Biochemist: The target is a ferrous iron transporter FeoA-like domain-containing protein from Cellulomonas: MPHSYVRLVDLTECAVGAQATVVGVDVPDHAGLRLRELGLRPGAVVAVTHDVGLQGRVVGVGAERFALDVRTCARIHVEPRA

The starting binder is an antibody Fv: VH: QVQLQESGPGLVKPSETLSLTCTVSGFSISDSIWHWVRQAPGKGLEWLGVIFVGVVTRYNTPFTSRLTISVDTSKNQFSLKLSSVTAADTAVYYCARFNDTFADHWGQGTLVTVSS VL: EIVLTQSPDFQSVTPKEKVTITCRASQSVGPILHWYQQKPDQSPKLLIKHTSTLLSGIPSRFSGSGSGTDFTLTINSLEAEDAATYYCQQDRPMIITFGQGTKLEIK

Computed backbone of the complex, before any changes:
């Protein structure tokens, strides 16, 4: 399918307890590099474990757990998993 | 010139929350990576956690249930809260600015004693 | 977790002699190994970044070397003011570990 009919969501739109597959990480430069080193890269499965209010969300990638700022969550594009 | 200054109560009762603030001058906290490090009397340096403002927060594994690091960009400050403290939490607490992977600026440190 | 083990824990040394402090990592840390000096009642001070790069204002008698898991801080011709505790440090993306420290005293 050559058209972008797949619904694009970001990590702010995933429910707590949901998993999603990373499609893209639109965070530039040094911050983007550090996020990829944490395992946030296309194809990775991310789980949203907690909502920390306006500060962001705690996520899991493999065995790693960390809190992503809401601004960063908004730049991580995912496909929700069933 | 960049300066960091820790502030907060020097005495905290057991089971209560230790709360410290690092005031940054000469540099915007939104532009760097900020850490808390502590040192128990006569002991080595112990990393507590990091905030990369607007990006990510991480905590050292023993502290994940008790530690919160937060920022107030309008005051150019970042803060530490450590809940349920015991005598083992008595230490000098340092805030530090990291240039990527190394600390190029440190606060002067503040001693926090946990005692009845 | 990456553990950094320094050797020795303590050393009493004569002025003008060469001192070698080692730091061994439990896993490869690449070039991301830094050295700090801490004098009594002071904050740590960065001496060497990225294994071997001296910070501005640090005397040339200090040098660093190593790779992978094995790293060395060397002080050529020790001065009395070098009496301090020395720490190595690594960053496994945003998880920081310090070595346990090496205390140097001057005879």
């Amino acid at each position: 399918m050559p058209h972008s009919y797949v619904r694009l969501v970001d990590l702010t739109e995933c429910a707590v307890g949901a998993q999603a597959t990373v499609v893209g990480v639109d965070v530039p430069d040094h911050a983007g590099l550090r996020l990829r080193e944490l395992g946030l890269r296309p194809g990775a499965v991310v789980a949203v474990t907690h909502d920390v209010g306006l500060q962001g969300r705690v996520v899991g990638v493999g065995a790693e757990r960390f809190a992503l700022d809401v601004r960063t969550c908004a730049r991580i594009h995912v496909e929700p998993r069933a | 010139q960049v300066q960091l200054q820790e502030s907060g109560p020097g005495l905290v009762k057991p089971s209560e929350t230790l709360s410290l603030t690092c005031t940054v001058s000469g540099f915007s906290i939104s532009d760097s990576i900020w850490h808390w490090v502590r040192q128990a009397p006569g002991k080595g340096l112990e990393w507590l956690g990091v905030i990369f403002v607007g990006v990510v927060t991480r905590y050292n594994t023993p502290f994940t249930s008790r530690l919160t690091i937060s920022v107030d960009t309008s005051k150019n400050q970042f803060s530490l809260k450590l809940s349920s403290v015991t005598a083992a939490d008595t230490a000098v607490y340092y805030c530090a600015r990291f240039n990527d992977t190394f600390a190029d600026h440190w606060g002067q440190g503040t001693l926090v004693t946990v005692s009845s | 977790e990456i553990v950094l083990t320094q050797s020795p824990d303590f050393q009493s040394v004569t002025p003008k002699e060469k001192v070698t402090i080692t730091c061994r990592a439990s896993q490869s840390v690449g070039p991301i190994l830094h050295w700090y000096q801490q004098k009594p009642d002071q904050s740590p001070k960065l001496l060497i970044k990225h294994t071997s790069t001296l910070l501005s204002g640090i005397p040339s008698r200090f040098s660093g070397s190593g790779s992978g898991t094995d790293f060395t801080l060397t002080i050529n011709s020790l001065e009395a003011e070098d009496a301090a505790t020395y720490y190595c440090q690594q960053d496994r993306p945003m998880i920081i570990t310090f070595g346990q420290g090496t205390k140097l005293e001057i005879k």

Which part of the target concerns us?

Structural biologist: The site combines helical residues, including His30, Ala31, Arg34, Leu35, Glu37, Leu38 and Thr72, with a strand running from Glu64 to Asp69. It mixes charged and hydrophobic side chains. I label antibody residues heavy or light, and numbering is sequential along each chain. Every structure and outcome here is computed, not measured. Each variant is made from, and compared with, the baseline, meaning the best design so far.

Biochemist: What does heavy R58Y do?

Structural biologist: Heavy Arg58 is in CDR-H2, but the starting design has no reliable placement on the target, so none of its residues has assignable contacts. The variant ranks lower, and its placement is also uncertain. Losing a flexible, positively charged side chain may be the cost.

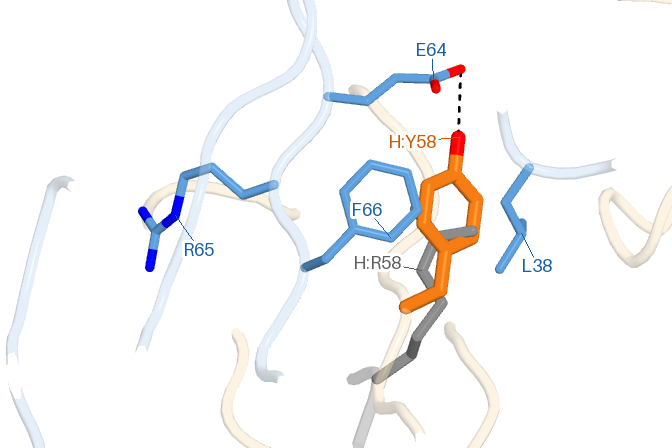
Heavy R58Y, with the old side chain gray, the new one orange, and target Leu38, Glu64, Arg65 and Phe66 blue. Only one of the repeated predictions is pictured each time, with dashes for its possible hydrogen bonds; the text counts only contacts that most of the models share.

Biochemist: And light M94Y?

Structural biologist: Replacing light Met94 in CDR-L3 with tyrosine lowers the ranking. The complex remains ill defined, though I suspect a rigid ring adapts less readily than methionine's pliable chain.

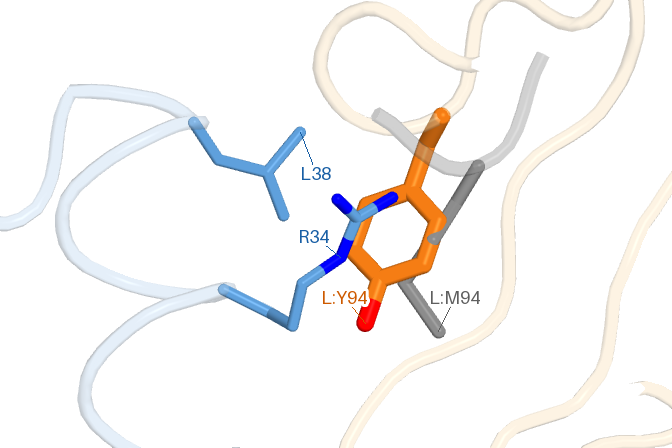
Light M94Y with target Arg34 and Leu38.

Biochemist: How does heavy V56L fare?

Structural biologist: This lengthens heavy Val56 in CDR-H2 by one carbon and moves its branch point outward. It ranks about the same, with no dependable contacts to interpret. Leucine offers no evident advantage, so valine stays.

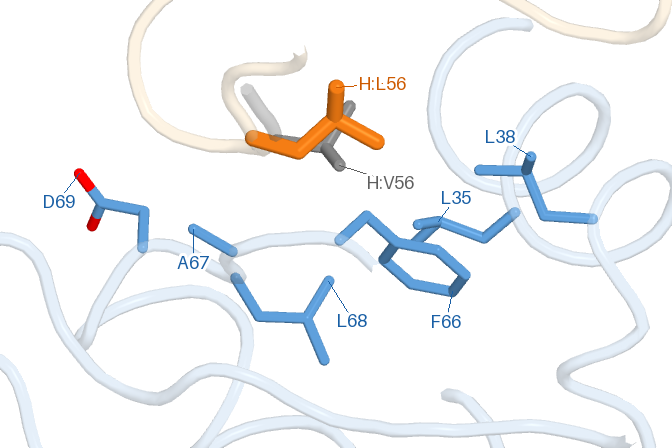
Heavy V56L with target Leu35, Leu38 and Phe66 through Asp69.

Biochemist: What about heavy G54K, in the same loop?

Structural biologist: Heavy Gly54 has no side chain, and lysine adds a long, charged one. The design ranks lower and still has no settled orientation. The loop may need glycine's small size or its backbone freedom.

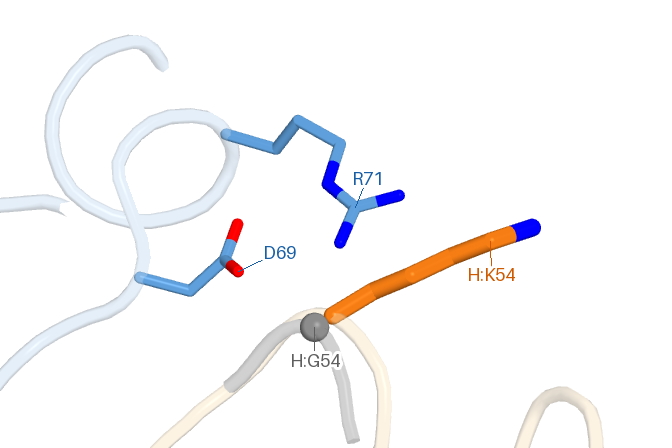
Heavy G54K with target Asp69 and Arg71.

Biochemist: What happens with heavy F52N?

Structural biologist: Heavy Phe52, also in CDR-H2, trades its aromatic ring for a small polar amide, and the variant ranks lower. Lost hydrophobic surface is a plausible cause, although the model is too uncertain to show it.

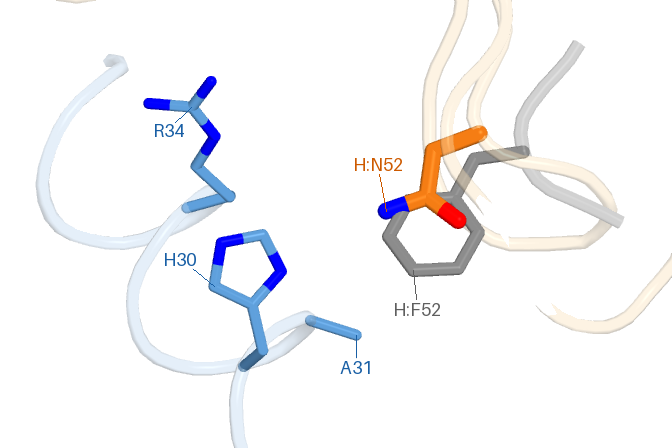
Heavy F52N with target His30, Ala31 and Arg34.

Biochemist: And heavy F52G?

Structural biologist: Removing that phenylalanine side chain altogether also ranks lower. Again I cannot assign contacts, but both replacements fit the idea that the ring is useful. Glycine might loosen the loop as well.

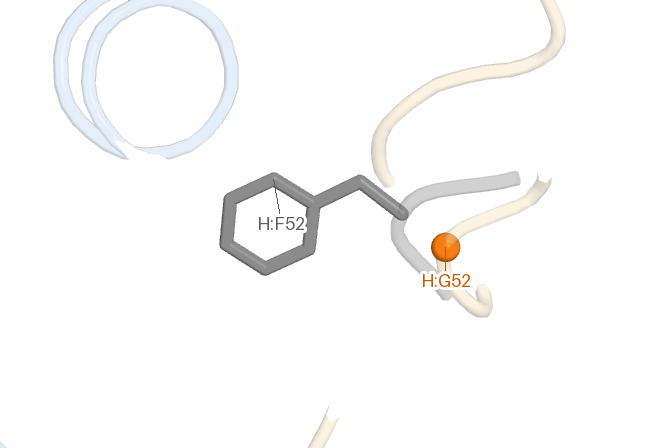
Heavy F52G, with the old binder laid onto the new pose and no target residue near enough to draw.

Biochemist: Back at heavy position 58, what does R58F give?

Structural biologist: Arginine becomes a purely hydrophobic ring, and the design ranks lower, without a trustworthy placement. Since tyrosine behaves similarly, the trouble probably lies in the ring shape or the missing charge. The starting design remains the baseline.

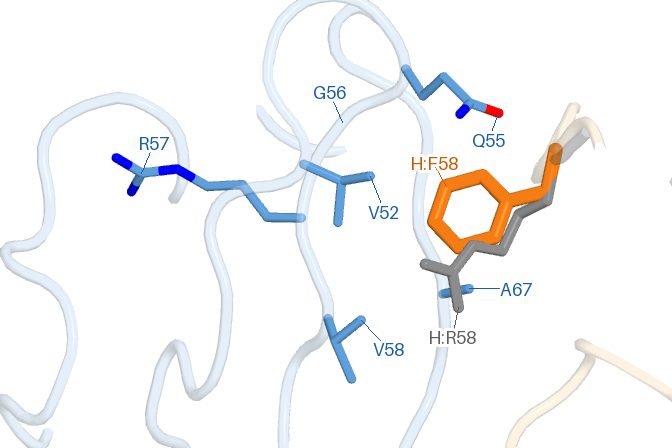
Heavy R58F, with the old binder laid onto the new pose, and target Val52, Gln55, Gly56, Arg57, Val58 and Ala67.

Biochemist: And heavy R58K?

Structural biologist: This keeps the positive charge while exchanging arginine's broad guanidinium group for a compact amine. It ranks higher and becomes the baseline. The complex is now well defined: heavy Lys58 lies against target Leu38 and Phe66, forms a salt bridge with Glu64, and hydrogen-bonds to the backbone of Arg65.

Lysine seems to suit this spot because its carbon chain covers hydrophobic surface while its tip reaches an acid. Arginine is positive too, so reach or shape presumably matters alongside charge.

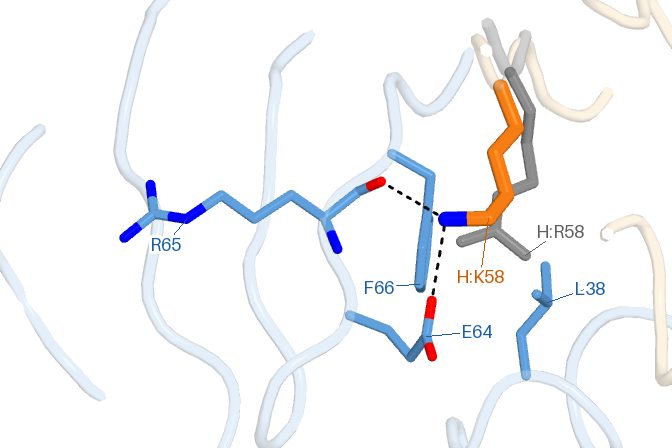
Heavy R58K with target Leu38, Glu64, Arg65 and Phe66.

Biochemist: On that baseline, how does light M94F do?

Structural biologist: Light Met94 rests against target Arg34 and Leu38. With phenylalanine there, the design ranks far lower, and its placement becomes unreliable. An unbranched chain can probably bend between these helical side chains in a way that a flat ring cannot.

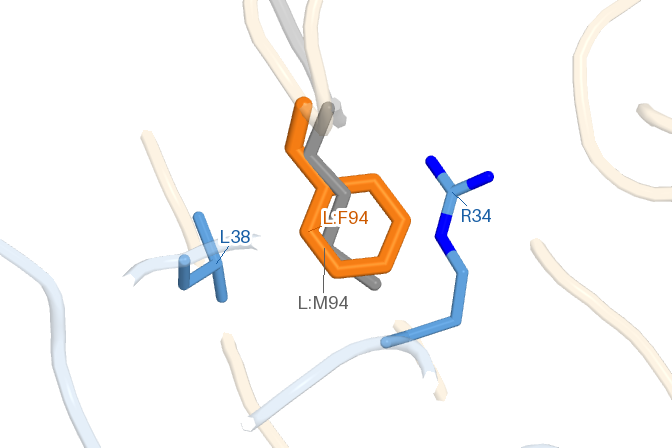
Light M94F with target Arg34 and Leu38.

Biochemist: What about heavy G54S?

Structural biologist: Heavy Gly54 makes a backbone hydrogen bond to target Thr72. Serine ranks far lower, leaving no well-defined complex. Even a small side chain may crowd the turn or disfavor the backbone angles that present this bond.

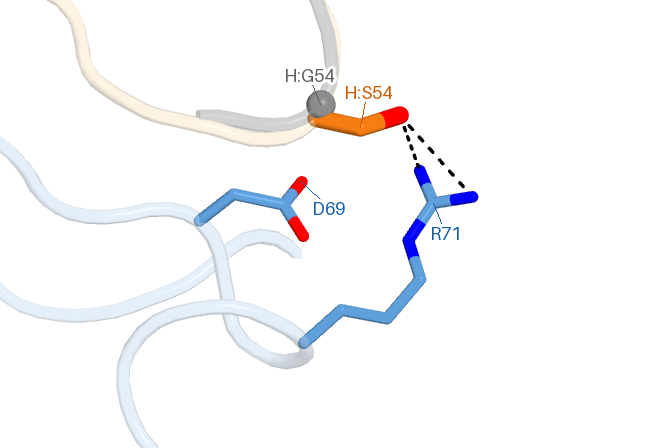
Heavy G54S with target Asp69 and Arg71.

Biochemist: What does heavy K58S do?

Structural biologist: It removes the lysine that touches target Leu38, Phe66, Glu64 and the Arg65 backbone. The ranking is much lower, and the antibody's position is uncertain again. Serine is short and neutral, so it likely supplies neither the hydrophobic cover nor the charge pairing.

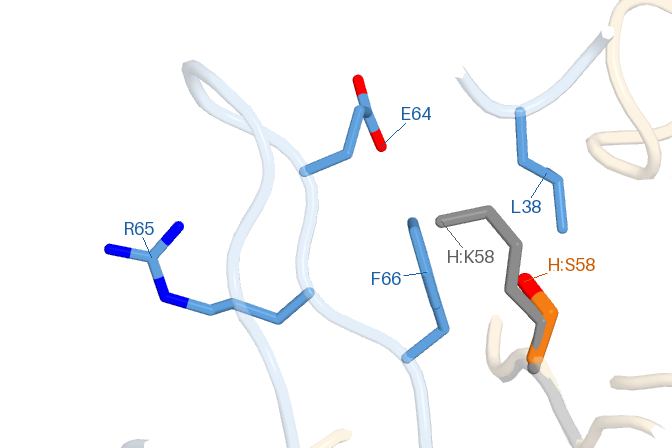
Heavy K58S with target Leu38, Glu64, Arg65 and Phe66.

Biochemist: Turning to CDR-H1, what about heavy I33E?

Structural biologist: Heavy Ile33 sits against target His30. The glutamate variant ranks higher, so this replacement joins heavy R58K in the baseline. Heavy Glu33 forms a salt bridge with target Arg34. Meanwhile, heavy Asp100 loses its own salt bridge to that arginine and its contact with target His30. One acid thus takes over from another, and I infer that position 33 offers a more favorable approach to the arginine.

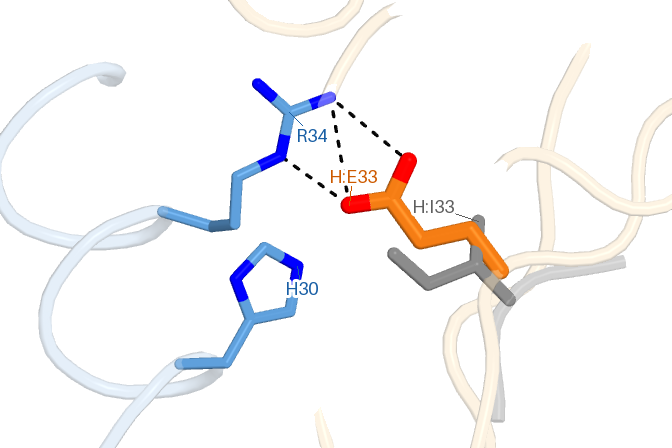
Heavy I33E with target His30 and Arg34.

Biochemist: How does heavy G54A compare?

Structural biologist: It adds a methyl group to the glycine whose backbone bonds to target Thr72. This variant ranks far lower and cannot be placed reliably. Charged, polar and now nonpolar side chains all carry a penalty, which suggests that having any side chain here is the problem.

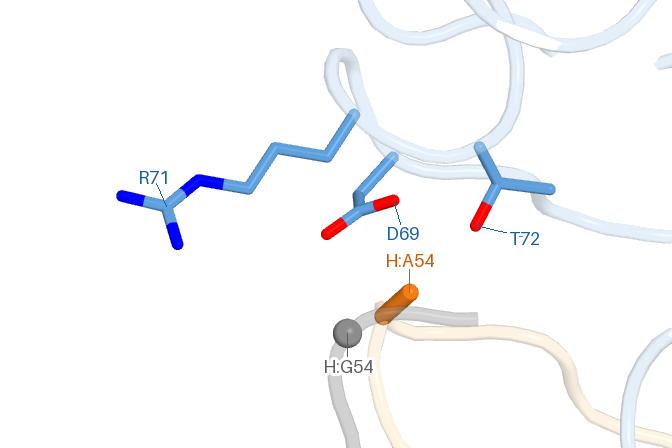
Heavy G54A with target Asp69, Arg71 and Thr72.

Biochemist: And heavy V56I?

Structural biologist: Heavy Val56 nestles among target Leu38, Phe66 and Leu68, spanning helix and strand. Isoleucine ranks far lower. It keeps the two strand contacts but loses Leu38. Size alone is an unlikely explanation, because the equally large leucine makes little difference, albeit in the poorly defined starting design. Extra bulk on a side chain that branches next to the backbone may be harder to accommodate.

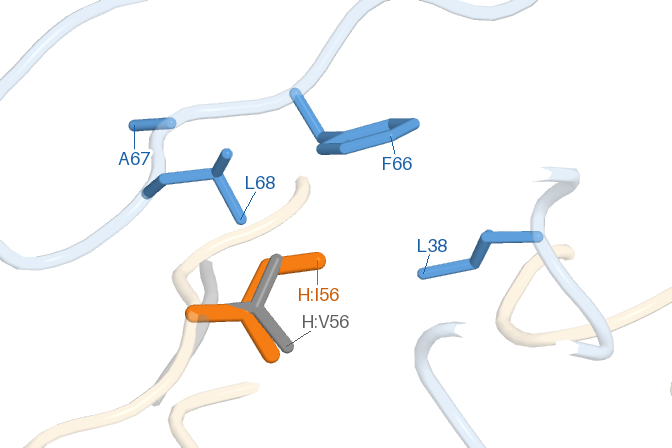
Heavy V56I with target Leu38, Phe66, Ala67 and Leu68.

Biochemist: In CDR-H3, what does heavy T101H do?

Structural biologist: Heavy Thr101 only grazes target Arg34. With histidine the design ranks far higher, and it becomes the baseline. Heavy His101 hydrogen-bonds to both Arg34 and Glu37 of the target, and heavy Glu33 now also presses against Arg34. Histidine reaches farther than threonine, and its two ring nitrogens can act as donor and acceptor, which likely suits a neighboring acid and base.

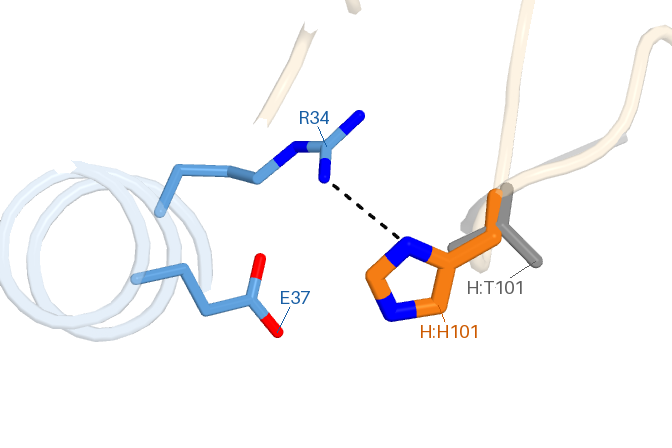
Heavy T101H with target Arg34 and Glu37.

Biochemist: With that histidine present, how does heavy V56I fare?

Structural biologist: Heavy Val56 still touches target Leu38, Phe66 and Leu68, and the replacement again ranks far lower. Isoleucine retains only Phe66, while heavy Phe52 loses its contact with target Arg34. The added carbon appears to disturb how the loop seats, so a larger hydrophobic residue ends up touching less.

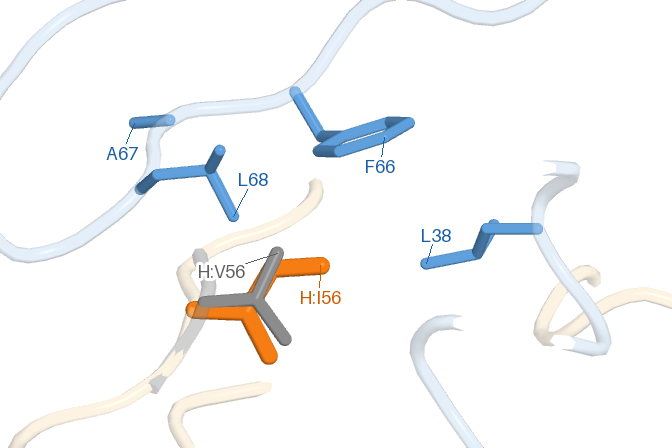
Heavy V56I in the heavy His101 background, with target Leu38, Phe66, Ala67 and Leu68.

Biochemist: What about heavy F52A?

Structural biologist: Heavy Phe52 lies across target His30, Ala31 and Arg34. Trimming it to alanine lowers the ranking. Alanine makes no consistent contact with the target, and heavy Val56 loses touch with target Leu38. The ring probably both covers the helix and helps position its own loop, which also fits the asparagine and glycine results.

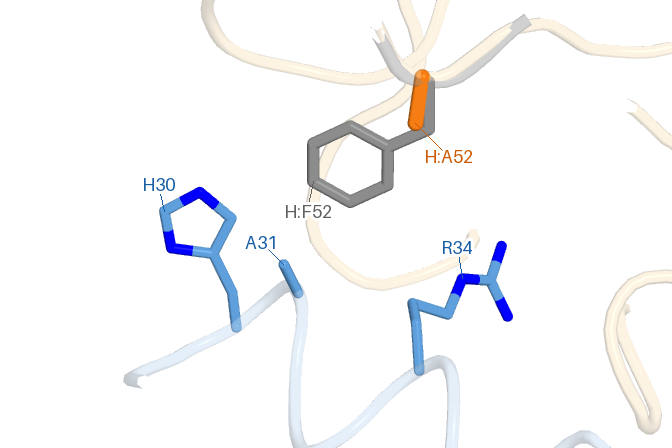
Heavy F52A with target His30, Ala31 and Arg34.

Biochemist: And light M94W?

Structural biologist: Light Met94 still meets target Arg34 and Leu38. The tryptophan variant ranks lower. It touches the same two residues, so the contacts alone do not explain the drop. Together with tyrosine and phenylalanine, it suggests a preference for a slender, flexible chain.

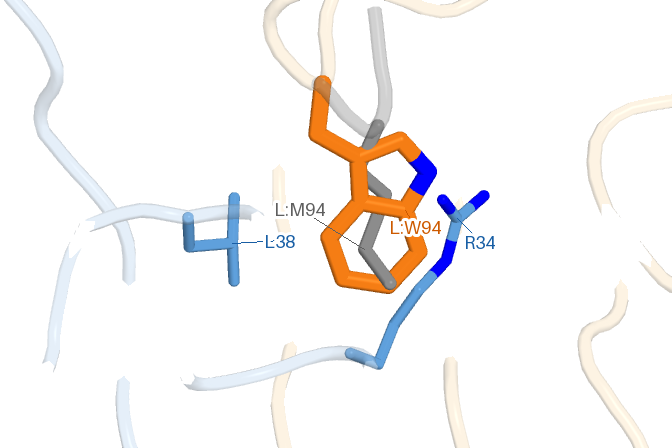
Light M94W with target Arg34 and Leu38.

Biochemist: Which design ranks highest overall?

Structural biologist: The one carrying heavy I33E/R58K/T101H, with the light chain unchanged. It ranks far higher than the start and has a confidently predicted interface. Its sequence is: VH: QVQLQESGPGLVKPSETLSLTCTVSGFSISDSEWHWVRQAPGKGLEWLGVIFVGVVTKYNTPFTSRLTISVDTSKNQFSLKLSSVTAADTAVYYCARFNDHFADHWGQGTLVTVSS VL: EIVLTQSPDFQSVTPKEKVTITCRASQSVGPILHWYQQKPDQSPKLLIKHTSTLLSGIPSRFSGSGSGTDFTLTINSLEAEDAATYYCQQDRPMIITFGQGTKLEIK

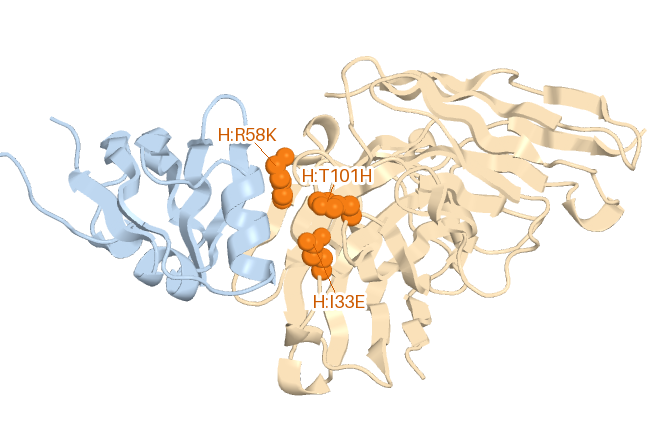
The whole final complex, with the target pale blue, the binder pale orange, and the heavy I33E/R58K/T101H side chains as orange spheres.

Biochemist: So what does this target want from a binder?

Structural biologist: The predictions favor a binder that engages helix and strand together. On the helix, target Arg34 is the hub. It forms salt bridges with heavy Glu33 and light Asp91, while heavy His101 hydrogen-bonds to it and to target Glu37. Heavy Glu33 also bonds to target His30. Around these polar contacts, the models prefer an aromatic ring at heavy 52 and flexible methionine at light 94.

Along the strand, heavy Val55 and Thr57 pair backbone to backbone with target Asp69 and Ala67, respectively, although no variant tests those positions. The rest of that loop is predicted to do best with glycine at heavy 54, compact valine at heavy 56 against target Leu38, Phe66 and Leu68, and lysine at heavy 58 crossing hydrophobic surface to reach target Glu64.

The predictions argue against adding a side chain at heavy 54, removing the ring at heavy 52, using isoleucine at heavy 56, shortening heavy 58 to serine, or placing aromatics at heavy 58 or light 94. They also favor close attention to shape, since residues as similar as arginine and lysine, or valine and isoleucine, rank differently at this site.